# Shaping a minibinder for a carbohydrate-binding domain-containing protein

Our target came from a carbohydrate-binding domain-containing protein: MLAWLFSCLCYFHSDTFFIKDLQPADSLLSYKVRLIADNTMNIHQAAEAVWAQCAEISPLYEPWQHMNGGTSFRACYDSQHFYFRFMVKDTTPVSFEVENELAVADGDRVEMFFSKDNTLQDYYCLEMSPNGKVLDYQAAYYRIFNNTWNLKGLVISASAHDRGYQVSGSIPLRFFRDLVGAGGSLKGSKIRVGVFRADKTATDFNWFSWINPGVPEPDFHIPAALGLFEF

Our starting point was a 75-residue minibinder: MKLIDVPEGGNPTQEEFEEYKEIAQKLYAAFDSGKKPEEFSEEDRKILIHVLRQNELLKGPPPKLIRRMMKEFLP

Backbone model:
């Protein structure tokens, strides 16, 4: 009964959902991106002590199946790059050999979306497999995609094992400066970021997110699915 | 708009994407506001079909609006 009251504005669920989202600013979760010293992070060989300085998002939740994802995330930056790490607990990671960029969407993966604001009029998406393949694309609201876009300078380090997998990456700070229109330091800048995992099951996926999108069916391509990152 | 030909075309250039997204957004709004499928021009249908094919390629579960549009516009 009360759930129906909360969805009255969504009485035309999918239809009205496209038009009005929207994301109340007051409910927005925030993540502080730790500034670290230059020449400290090596995503291929990073000491845990470096990652331990970073705030943690843990766990990601699957709001439609109501499950805990066993997935955590950390990020930081220095004067040159933004760094991130996903750690995934999974006893059957990587069900498929991923051959190309589009095939990343067929299997287990972690995802990040980047937007300058809460309109999602322009945003950028990374989807990353446990074997280090990348699907990157630019997007416009709603679900208007250009998959020929690539995030210049992205470096991924991924490893899988019998109890899960890890995906780490580095992104040149230029990407974020261009996103927010900053000429110099990012300190104090705010962006919207989605942090997600797709878990391939036998017939479908479990969809894990940092932010509960608050919609009845899985959809990450909405403003309500993105939280706030502060540099 | 010359860029949208899903069966044979690649994805748009950056310049073409900017024009494409503005048109696609207007067509979405028209459909969501009740414009009937037969009222869209052939050129507008090509654009919508391209948007829907891109959604198929990225393979997330399409939400209700996208599923309705796929039913109405894809063969």
């Amino acid at each position: 009964m009360l759930a129906w009251l909360f969805s009255c504005l969504c009485y035309f669920h999918s239809d009205t959902f496209f038009i009005k989202d929207l994301q109340p600013a007051d409910s927005l979760l925030s993540y502080k991106v730790r500034l670290i010293a230059d020449n400290t992070m090596n995503i291929h060989q990073a000491a845990e002590a470096v990652w331990a300085q970073c705030a943690e998002i843990s766990p990601l939740y699957e709001p439609w199946q109501h499950m805990n994802g066993g997935t955590s995330f950390r990020a930081c930056y220095d004067s040159q790059h933004f760094y991130f790490r996903f750690m995934v607990k999974d006893t059957t990671p990587v069900s498929f050999e991923v051959e190309n960029e589009l095939a990343v969407a067929d299997g287990d993966r972690v995802e990040m979306f980047f937007s300058k604001d809460n309109t999602l009029q322009d945003y950028y998406c990374l989807e990353m497999s446990p074997n280090g393949k990348v699907l990157d694309y630019q997007a416009a609201y709603y679900r208007i995609f250009n998959n020929t876009w690539n995030l210049k300078g992205l470096v991924i380090s991924a490893s899988a094992h019998d109890r899960g997998y890890q995906v780490s990456g580095s992104i040149p700070l230029r990407f974020f400066r261009d996103l927010v229109g900053a000429g110099g330091s990012l300190k104090g800048s705010k962006i919207r970021v989605g942090v997600f995992r797709a878990d391939k099951t036998a017939t479908d996926f479990n969809w894990f997110s940092w932010i509960n999108p608050g919609v009845p069916e899985p959809d990450f391509h909405i403003p309500a699915a993105l939280g706030l990152f502060e540099f | 708009m010359k860029l949208i030909d899903v069966p044979e075309g690649g994805n748009p250039t950056q310049e073409e994407f900017e024009e494409y997204k503005e048109i696609a957004q207007k067509l979405y709004a028209a459909f969501d506001s009740g414009k009937k499928p037969e009222e869209f021009s052939e050129e507008d249908r090509k654009i919508l079909i391209h948007v829907l094919r891109q959604n198929e390629l990225l393979k997330g579960p399409p939400p209700k609006l996208i599923r309705r549009m796929m039913k109405e516009f894809l063969p």

The site centred on the target's Leu135 to Trp149, where strands flanked a loop bearing Tyr142 and Arg143. The binder's first helix lay along target Ile144, its second met Phe145, and the following loop and third helix reached toward Asp106, Trp207 and Glu217 of the target.

Every structure and every effect on binding here was computed rather than measured. A script made each candidate by substituting binder residues in the baseline, the best design up to that point.

## Tyr28 to Phe and Leu58 to Val

When Tyr28 to Phe and Leu58 to Val were introduced, predicted binding held steady. In the first helix, Phe28 lacked the hydroxyl that had bonded to the backbone of target Tyr142, and it also left Ile144. In the second, the shorter Val58 kept target Tyr137 and Phe145 but lost Leu135. The pose shifted, perhaps compensating, and the baseline stayed.

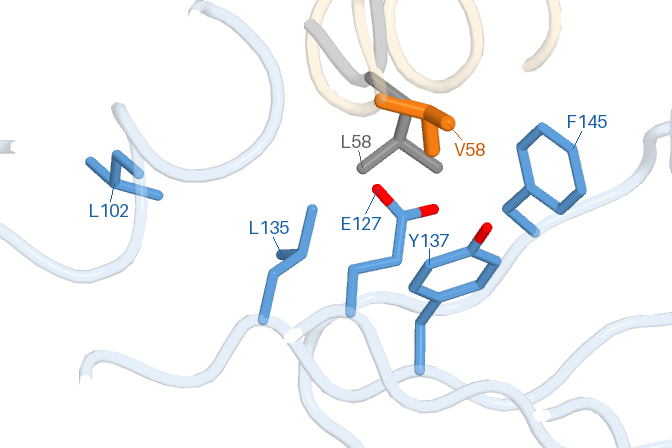
Leu58 to Val, with the old side chain gray, the new one orange, and target Leu102, Glu127, Leu135, Tyr137 and Phe145 blue. The close-ups each come from a single predicted structure, whose polar contacts are dashed; the text goes by what most predictions agree on, which may be fewer bonds.

## Gln54 to Asn

Given Gln54 to Asn, the candidate was expected to bind about as well as the baseline, and it was not kept. This second-helix glutamine had rested against target Phe145, which the shorter amide only grazed. That contact apparently contributed little in this setting.

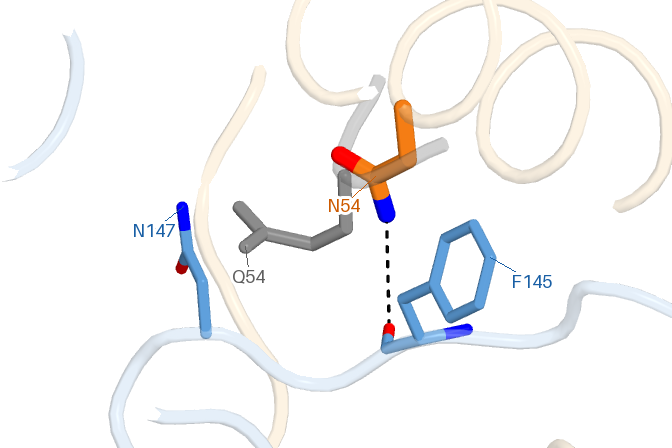
Gln54 to Asn, beside target Phe145 and Asn147.

## Asp32 to Pro

In terms of predicted binding, Asp32 to Pro made the binder inferior to the baseline. Neither residue had a lasting contact with the target, so contacts did not explain it. Proline lacks a backbone amide hydrogen and may have disturbed the first helix.

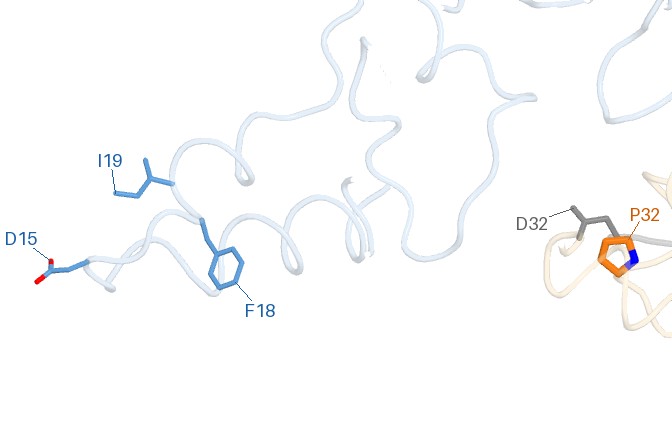
Asp32 to Pro, with target Asp15, Phe18 and Ile19.

## Tyr28 to Ile

The computed affinity of the Tyr28 to Ile candidate came out ahead of the baseline. Isoleucine gave up the hydrogen bond to the backbone of target Tyr142 but, unlike the earlier phenylalanine, stayed against Ile144. A compact, branched hydrocarbon plausibly fitted that nonpolar neighbour better than a ring did. This became the baseline.

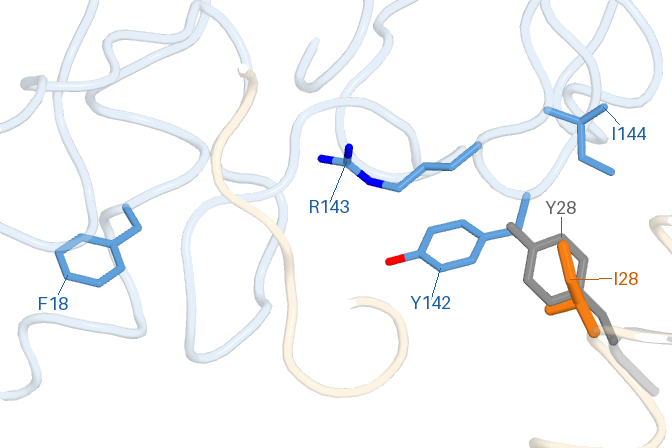
Tyr28 to Ile, with target Phe18, Tyr142, Arg143 and Ile144.

## Phe17 to Leu and Leu65 to Met

Carrying Phe17 to Leu and Leu65 to Met, the modelled complex appeared less stable than the baseline. From the first helix, Phe17 had spread across target Gln138, Ala139, Ile144, Phe145 and Asn146, whereas leucine merely brushed Gln138 and Asn146. In the third helix, Met65 preserved the contact with target Tyr142. The missing ring was the likelier cause, although the substitutions were not separated.

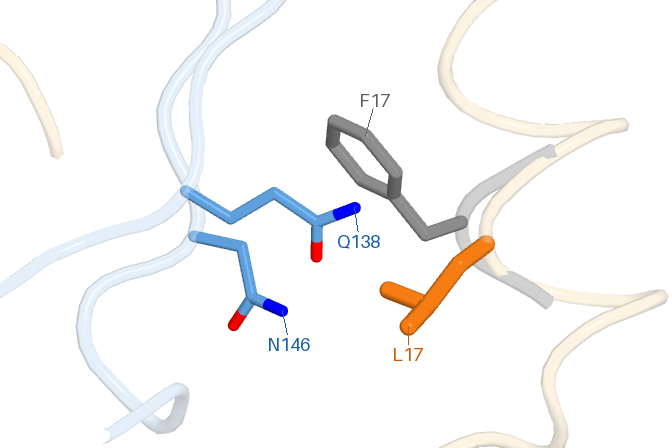
Phe17 to Leu, with the old binder laid onto the new pose, near target Gln138 and Asn146.

## Gly60 to Pro

When Gly60 to Pro entered the baseline, predicted binding declined. In the binder's loop, proline pressed against target Trp207, which glycine had scarcely reached, and hydrogen bonds appeared elsewhere to target Gln138 and Arg109. However, binder Pro61, Leu58 and Leu65 lost their respective contacts with target Trp207, Leu135 and Tyr142. The stiffer loop seemed to cost more than it gained.

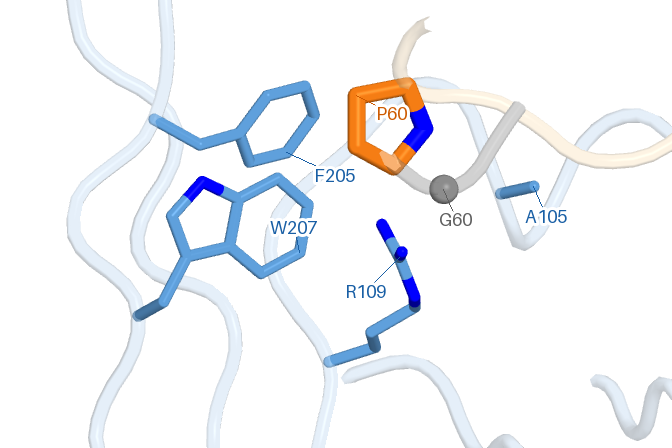
Gly60 to Pro, with target Ala105, Arg109, Phe205 and Trp207.

## Asn11 to Thr and Leu57 to Asn

Given Asn11 to Thr and Leu57 to Asn, the candidate was expected to match the baseline in binding. Binder position 11, in a loop, loosened its hold on target Thr148, while position 57, in the second helix, traded a faint contact with target Asn147 for a firmer one with Leu102. These changes may have cancelled or mattered little, and neither was retained.

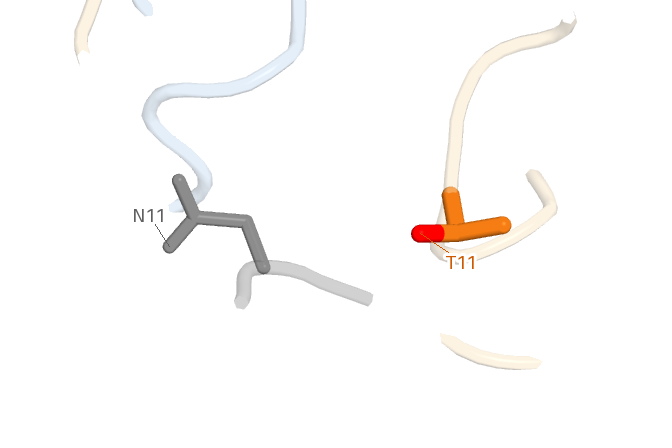
Asn11 to Thr, with the old binder laid onto the new pose and no target residue close enough to draw.

## Lys64 to Glu

For predicted binding, Lys64 to Glu left the binder on par with the baseline, which remained in place. This third-helix position lost its backbone hydrogen bond to target Glu217, and binder Leu58 slipped off target Leu135. An acid near another acid can be costly, but Glu64 hardly met Glu217, which may explain the tolerance.

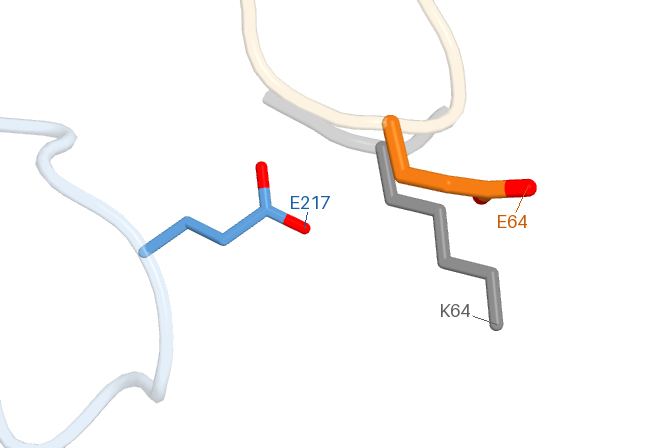
Lys64 to Glu, beside target Glu217.

## Phe17 to Asn and Gln54 to Thr

With Phe17 to Asn and Gln54 to Thr, computed affinity came out behind the baseline. Small, polar Asn17 only skimmed target Gln138 and Asn146, surrendering the ring's broad footprint. Thr54, like the glutamine before it, had little contact with target Phe145. Elsewhere, binder Leu57 gained target Leu102 and binder Leu65 lost target Tyr142. Suspicion again fell on position 17, without isolating it.

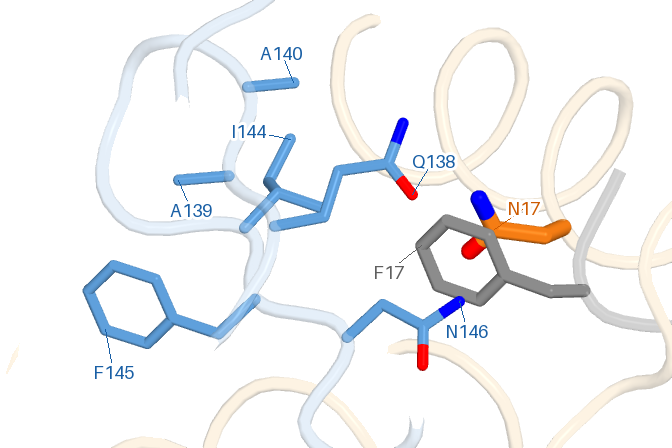
Phe17 to Asn, with target Gln138 to Ala140 and Ile144 to Asn146.

## Phe17 to Tyr and Asn55 to Tyr

Carrying Phe17 to Tyr and Asn55 to Tyr, the modelled complex appeared far less stable than the baseline. Tyr17 retained only target Gln138 and Asn146, perhaps because its hydroxyl fitted poorly. In the second helix, Tyr55 still bonded to target Arg143 but lost asparagine's bond to that residue's backbone and its contact with Phe145. Added bulk at either position could have been responsible.

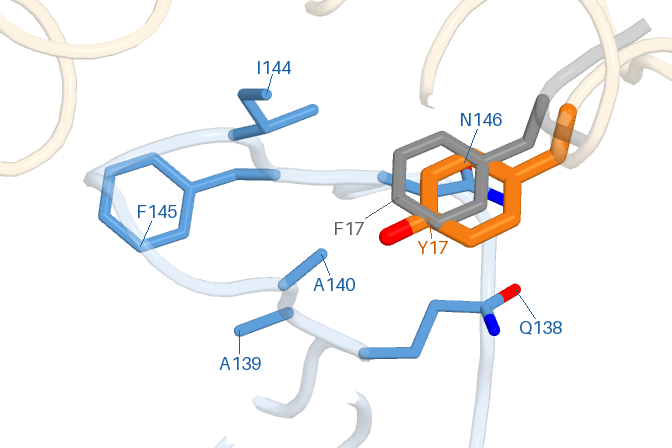
Phe17 to Tyr, with the old binder laid onto the new pose, beside target Gln138 to Ala140 and Ile144 to Asn146.

## Lys21 to Tyr and Ile28 to Lys

When Lys21 to Tyr and Ile28 to Lys were introduced, predicted binding fell sharply. Tyr21 lay against target Gln121, Ala140 and Tyr141 but could not replace lysine's salt bridge to Asp122. Lys28 met target Tyr142 instead of Ile144, and binder Gln25 lost Ile144 too. The first helix had given up both charge pairing and nonpolar packing, and either loss could have hurt.

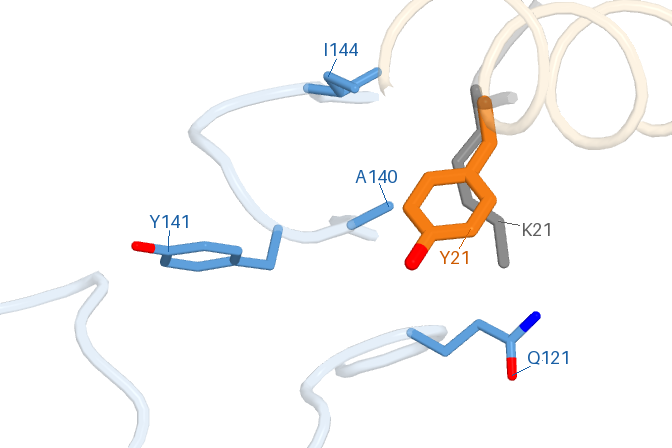
Lys21 to Tyr, with the old binder laid onto the new pose, near target Gln121, Ala140, Tyr141 and Ile144.

## Glu18 to Lys and Gly60 to Pro

Given Glu18 to Lys and Gly60 to Pro, the candidate was expected to surpass the baseline in binding. In the first helix, Glu18 had held a negative charge near target Asp122. Lysine made no steady contact but presumably relieved that repulsion. This time Pro60 settled against target Arg143 and Phe145. Binder Gln54 also gained hydrogen bonds to the side chain and backbone of target Asn147, and binder Leu57 reached target Leu102.

The same proline had been unfavorable alone on this very baseline, so Lys18 made the difference between those candidates. Whether lysine needed the proline was not tested. Both were carried forward into the new baseline.

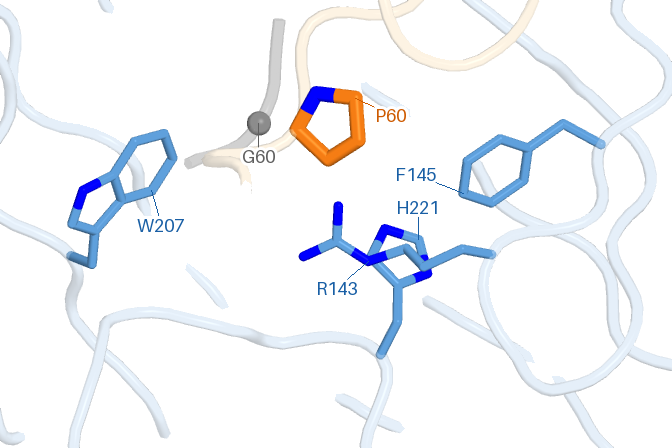
Gly60 to Pro, with target Arg143, Phe145, Trp207 and His221.

## Gln54 to Leu

In terms of predicted binding, Gln54 to Leu put the binder below the new baseline. Leucine still touched target Phe145 and Asn147, but its side chain could not make the recently acquired hydrogen bonds. The pose shifted, bringing binder Lys59 onto target Phe205 and Trp207 while binder Gln25 lost its bond to target Gln121. Position 54 had tolerated shortening earlier, but its amide now seemed to have a specific job.

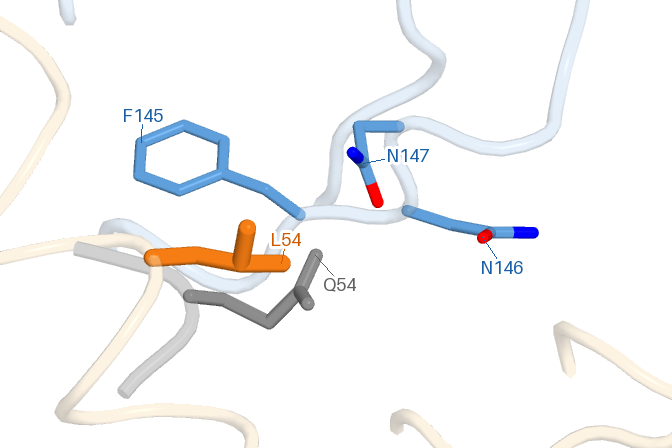
Gln54 to Leu, beside target Phe145, Asn146 and Asn147.

## Phe17 to Ile

The computed affinity of the Phe17 to Ile candidate trailed the baseline. Isoleucine made only glancing contact with target Gln138 and Asn146, leaving Ala139, Ala140, Ile144 and Phe145 behind. Here position 17 changed alone, which suggested that hydrophobicity was insufficient and that these strands suited a broad, flat ring.

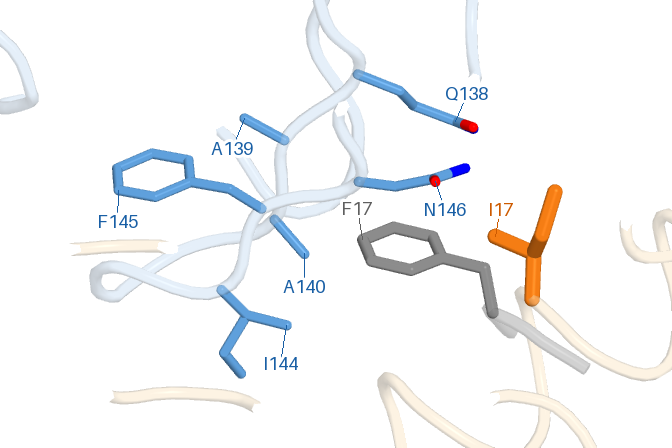
Phe17 to Ile, with target Gln138 to Ala140 and Ile144 to Asn146.

## Ala29 to Glu

Carrying Ala29 to Glu, the modelled complex appeared about as stable as the baseline, which was kept. Neither residue at this first-helix position engaged the target steadily, so the charge was probably accommodated by solvent. Elsewhere, binder Lys59 gained packing against target Asp106, while binder Pro63 lost target Tyr142.

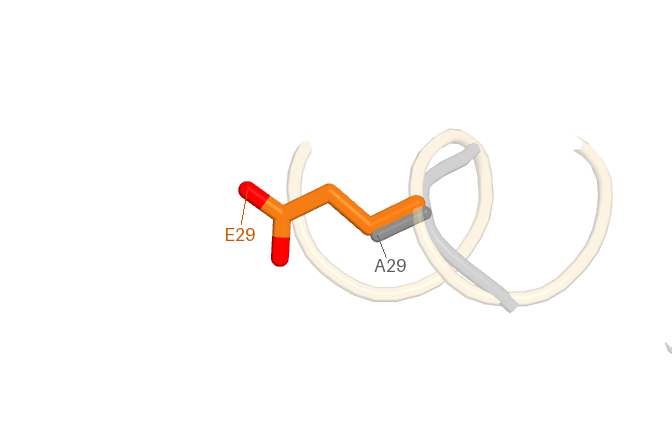
Ala29 to Glu, with no target residue near enough to draw.

## Pro62 to Asp

When Pro62 to Asp was introduced, predicted binding held level and the baseline stood. The loop proline had only brushed target Arg143 and Glu217, whereas aspartate formed a salt bridge with Arg143. That gain may have been offset by a more flexible loop, or by binder Pro63 leaving target Tyr142.

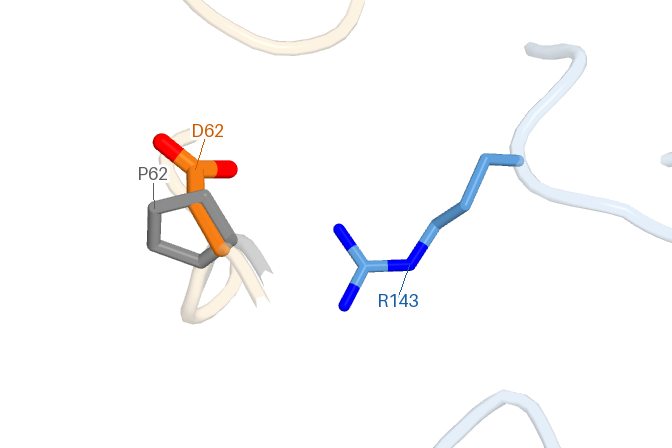
Pro62 to Asp, beside target Arg143.

## Gln25 to Asp and Lys64 to Met

Given Gln25 to Asp and Lys64 to Met, the candidate was expected to fall far short of the baseline in binding. From the first helix, Gln25 had bonded to target Gln121 and the backbone of Tyr141 while leaning on Ile144. The shorter aspartate kept only a trace of the Ile144 contact. Met64 lost the backbone bond to target Glu217, the pose shifted, and binder Lys21 abandoned target Asp122 for Tyr141 and Ile144. Since losing the Glu217 bond had been tolerated before, Asp25 was the stronger suspect, though it was never tested alone.

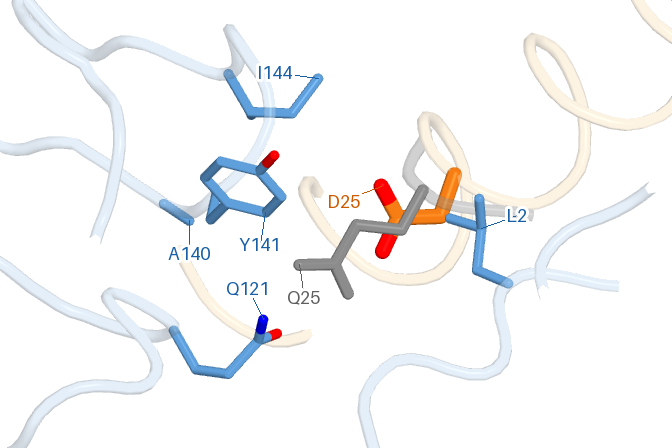
Gln25 to Asp, with target Leu2, Gln121, Ala140, Tyr141 and Ile144.

## What this target wanted from a binder

The best design combined Glu18 to Lys, Tyr28 to Ile and Gly60 to Pro. It was predicted to bind far better than the start, with a confidently modelled interface.

Its sequence was: MKLIDVPEGGNPTQEEFKEYKEIAQKLIAAFDSGKKPEEFSEEDRKILIHVLRQNELLKPPPPKLIRRMMKEFLP

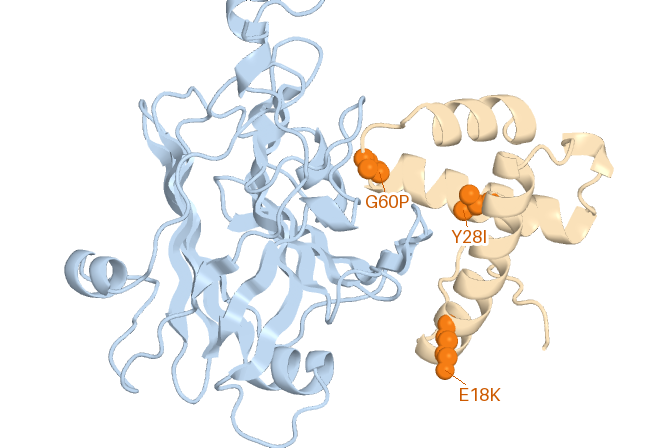
The whole final complex, with the target pale blue, the binder pale orange, and side chains that differ from the start as orange spheres.

The predictions favored nonpolar cover over the target's strands around Ile144 and Phe145. On the binder's first helix, that meant phenylalanine at 17 and a compact isoleucine at 28. Between them, the favored design paired Lys21 with target Asp122, used the long amide of Gln25 for hydrogen bonds, and replaced the acid at 18 with lysine, although the evidence for these positions came from paired substitutions.

On the second helix, the predictions favored amides at 54 and 55, bonding to target Asn147 and Arg143 respectively. Proline at binder position 60 was favored only alongside Lys18, while positions 29, 62 and 64 accepted acids without benefit.

The predictions argued against replacing the binder's Phe17, placing proline in its first helix at 32, or making 54 nonpolar once its amide was engaged. The steepest predicted losses came from paired substitutions that combined tyrosines at 17 and 55, removed the charge at 21 while adding one at 28, or put a short acid at 25 alongside methionine at 64.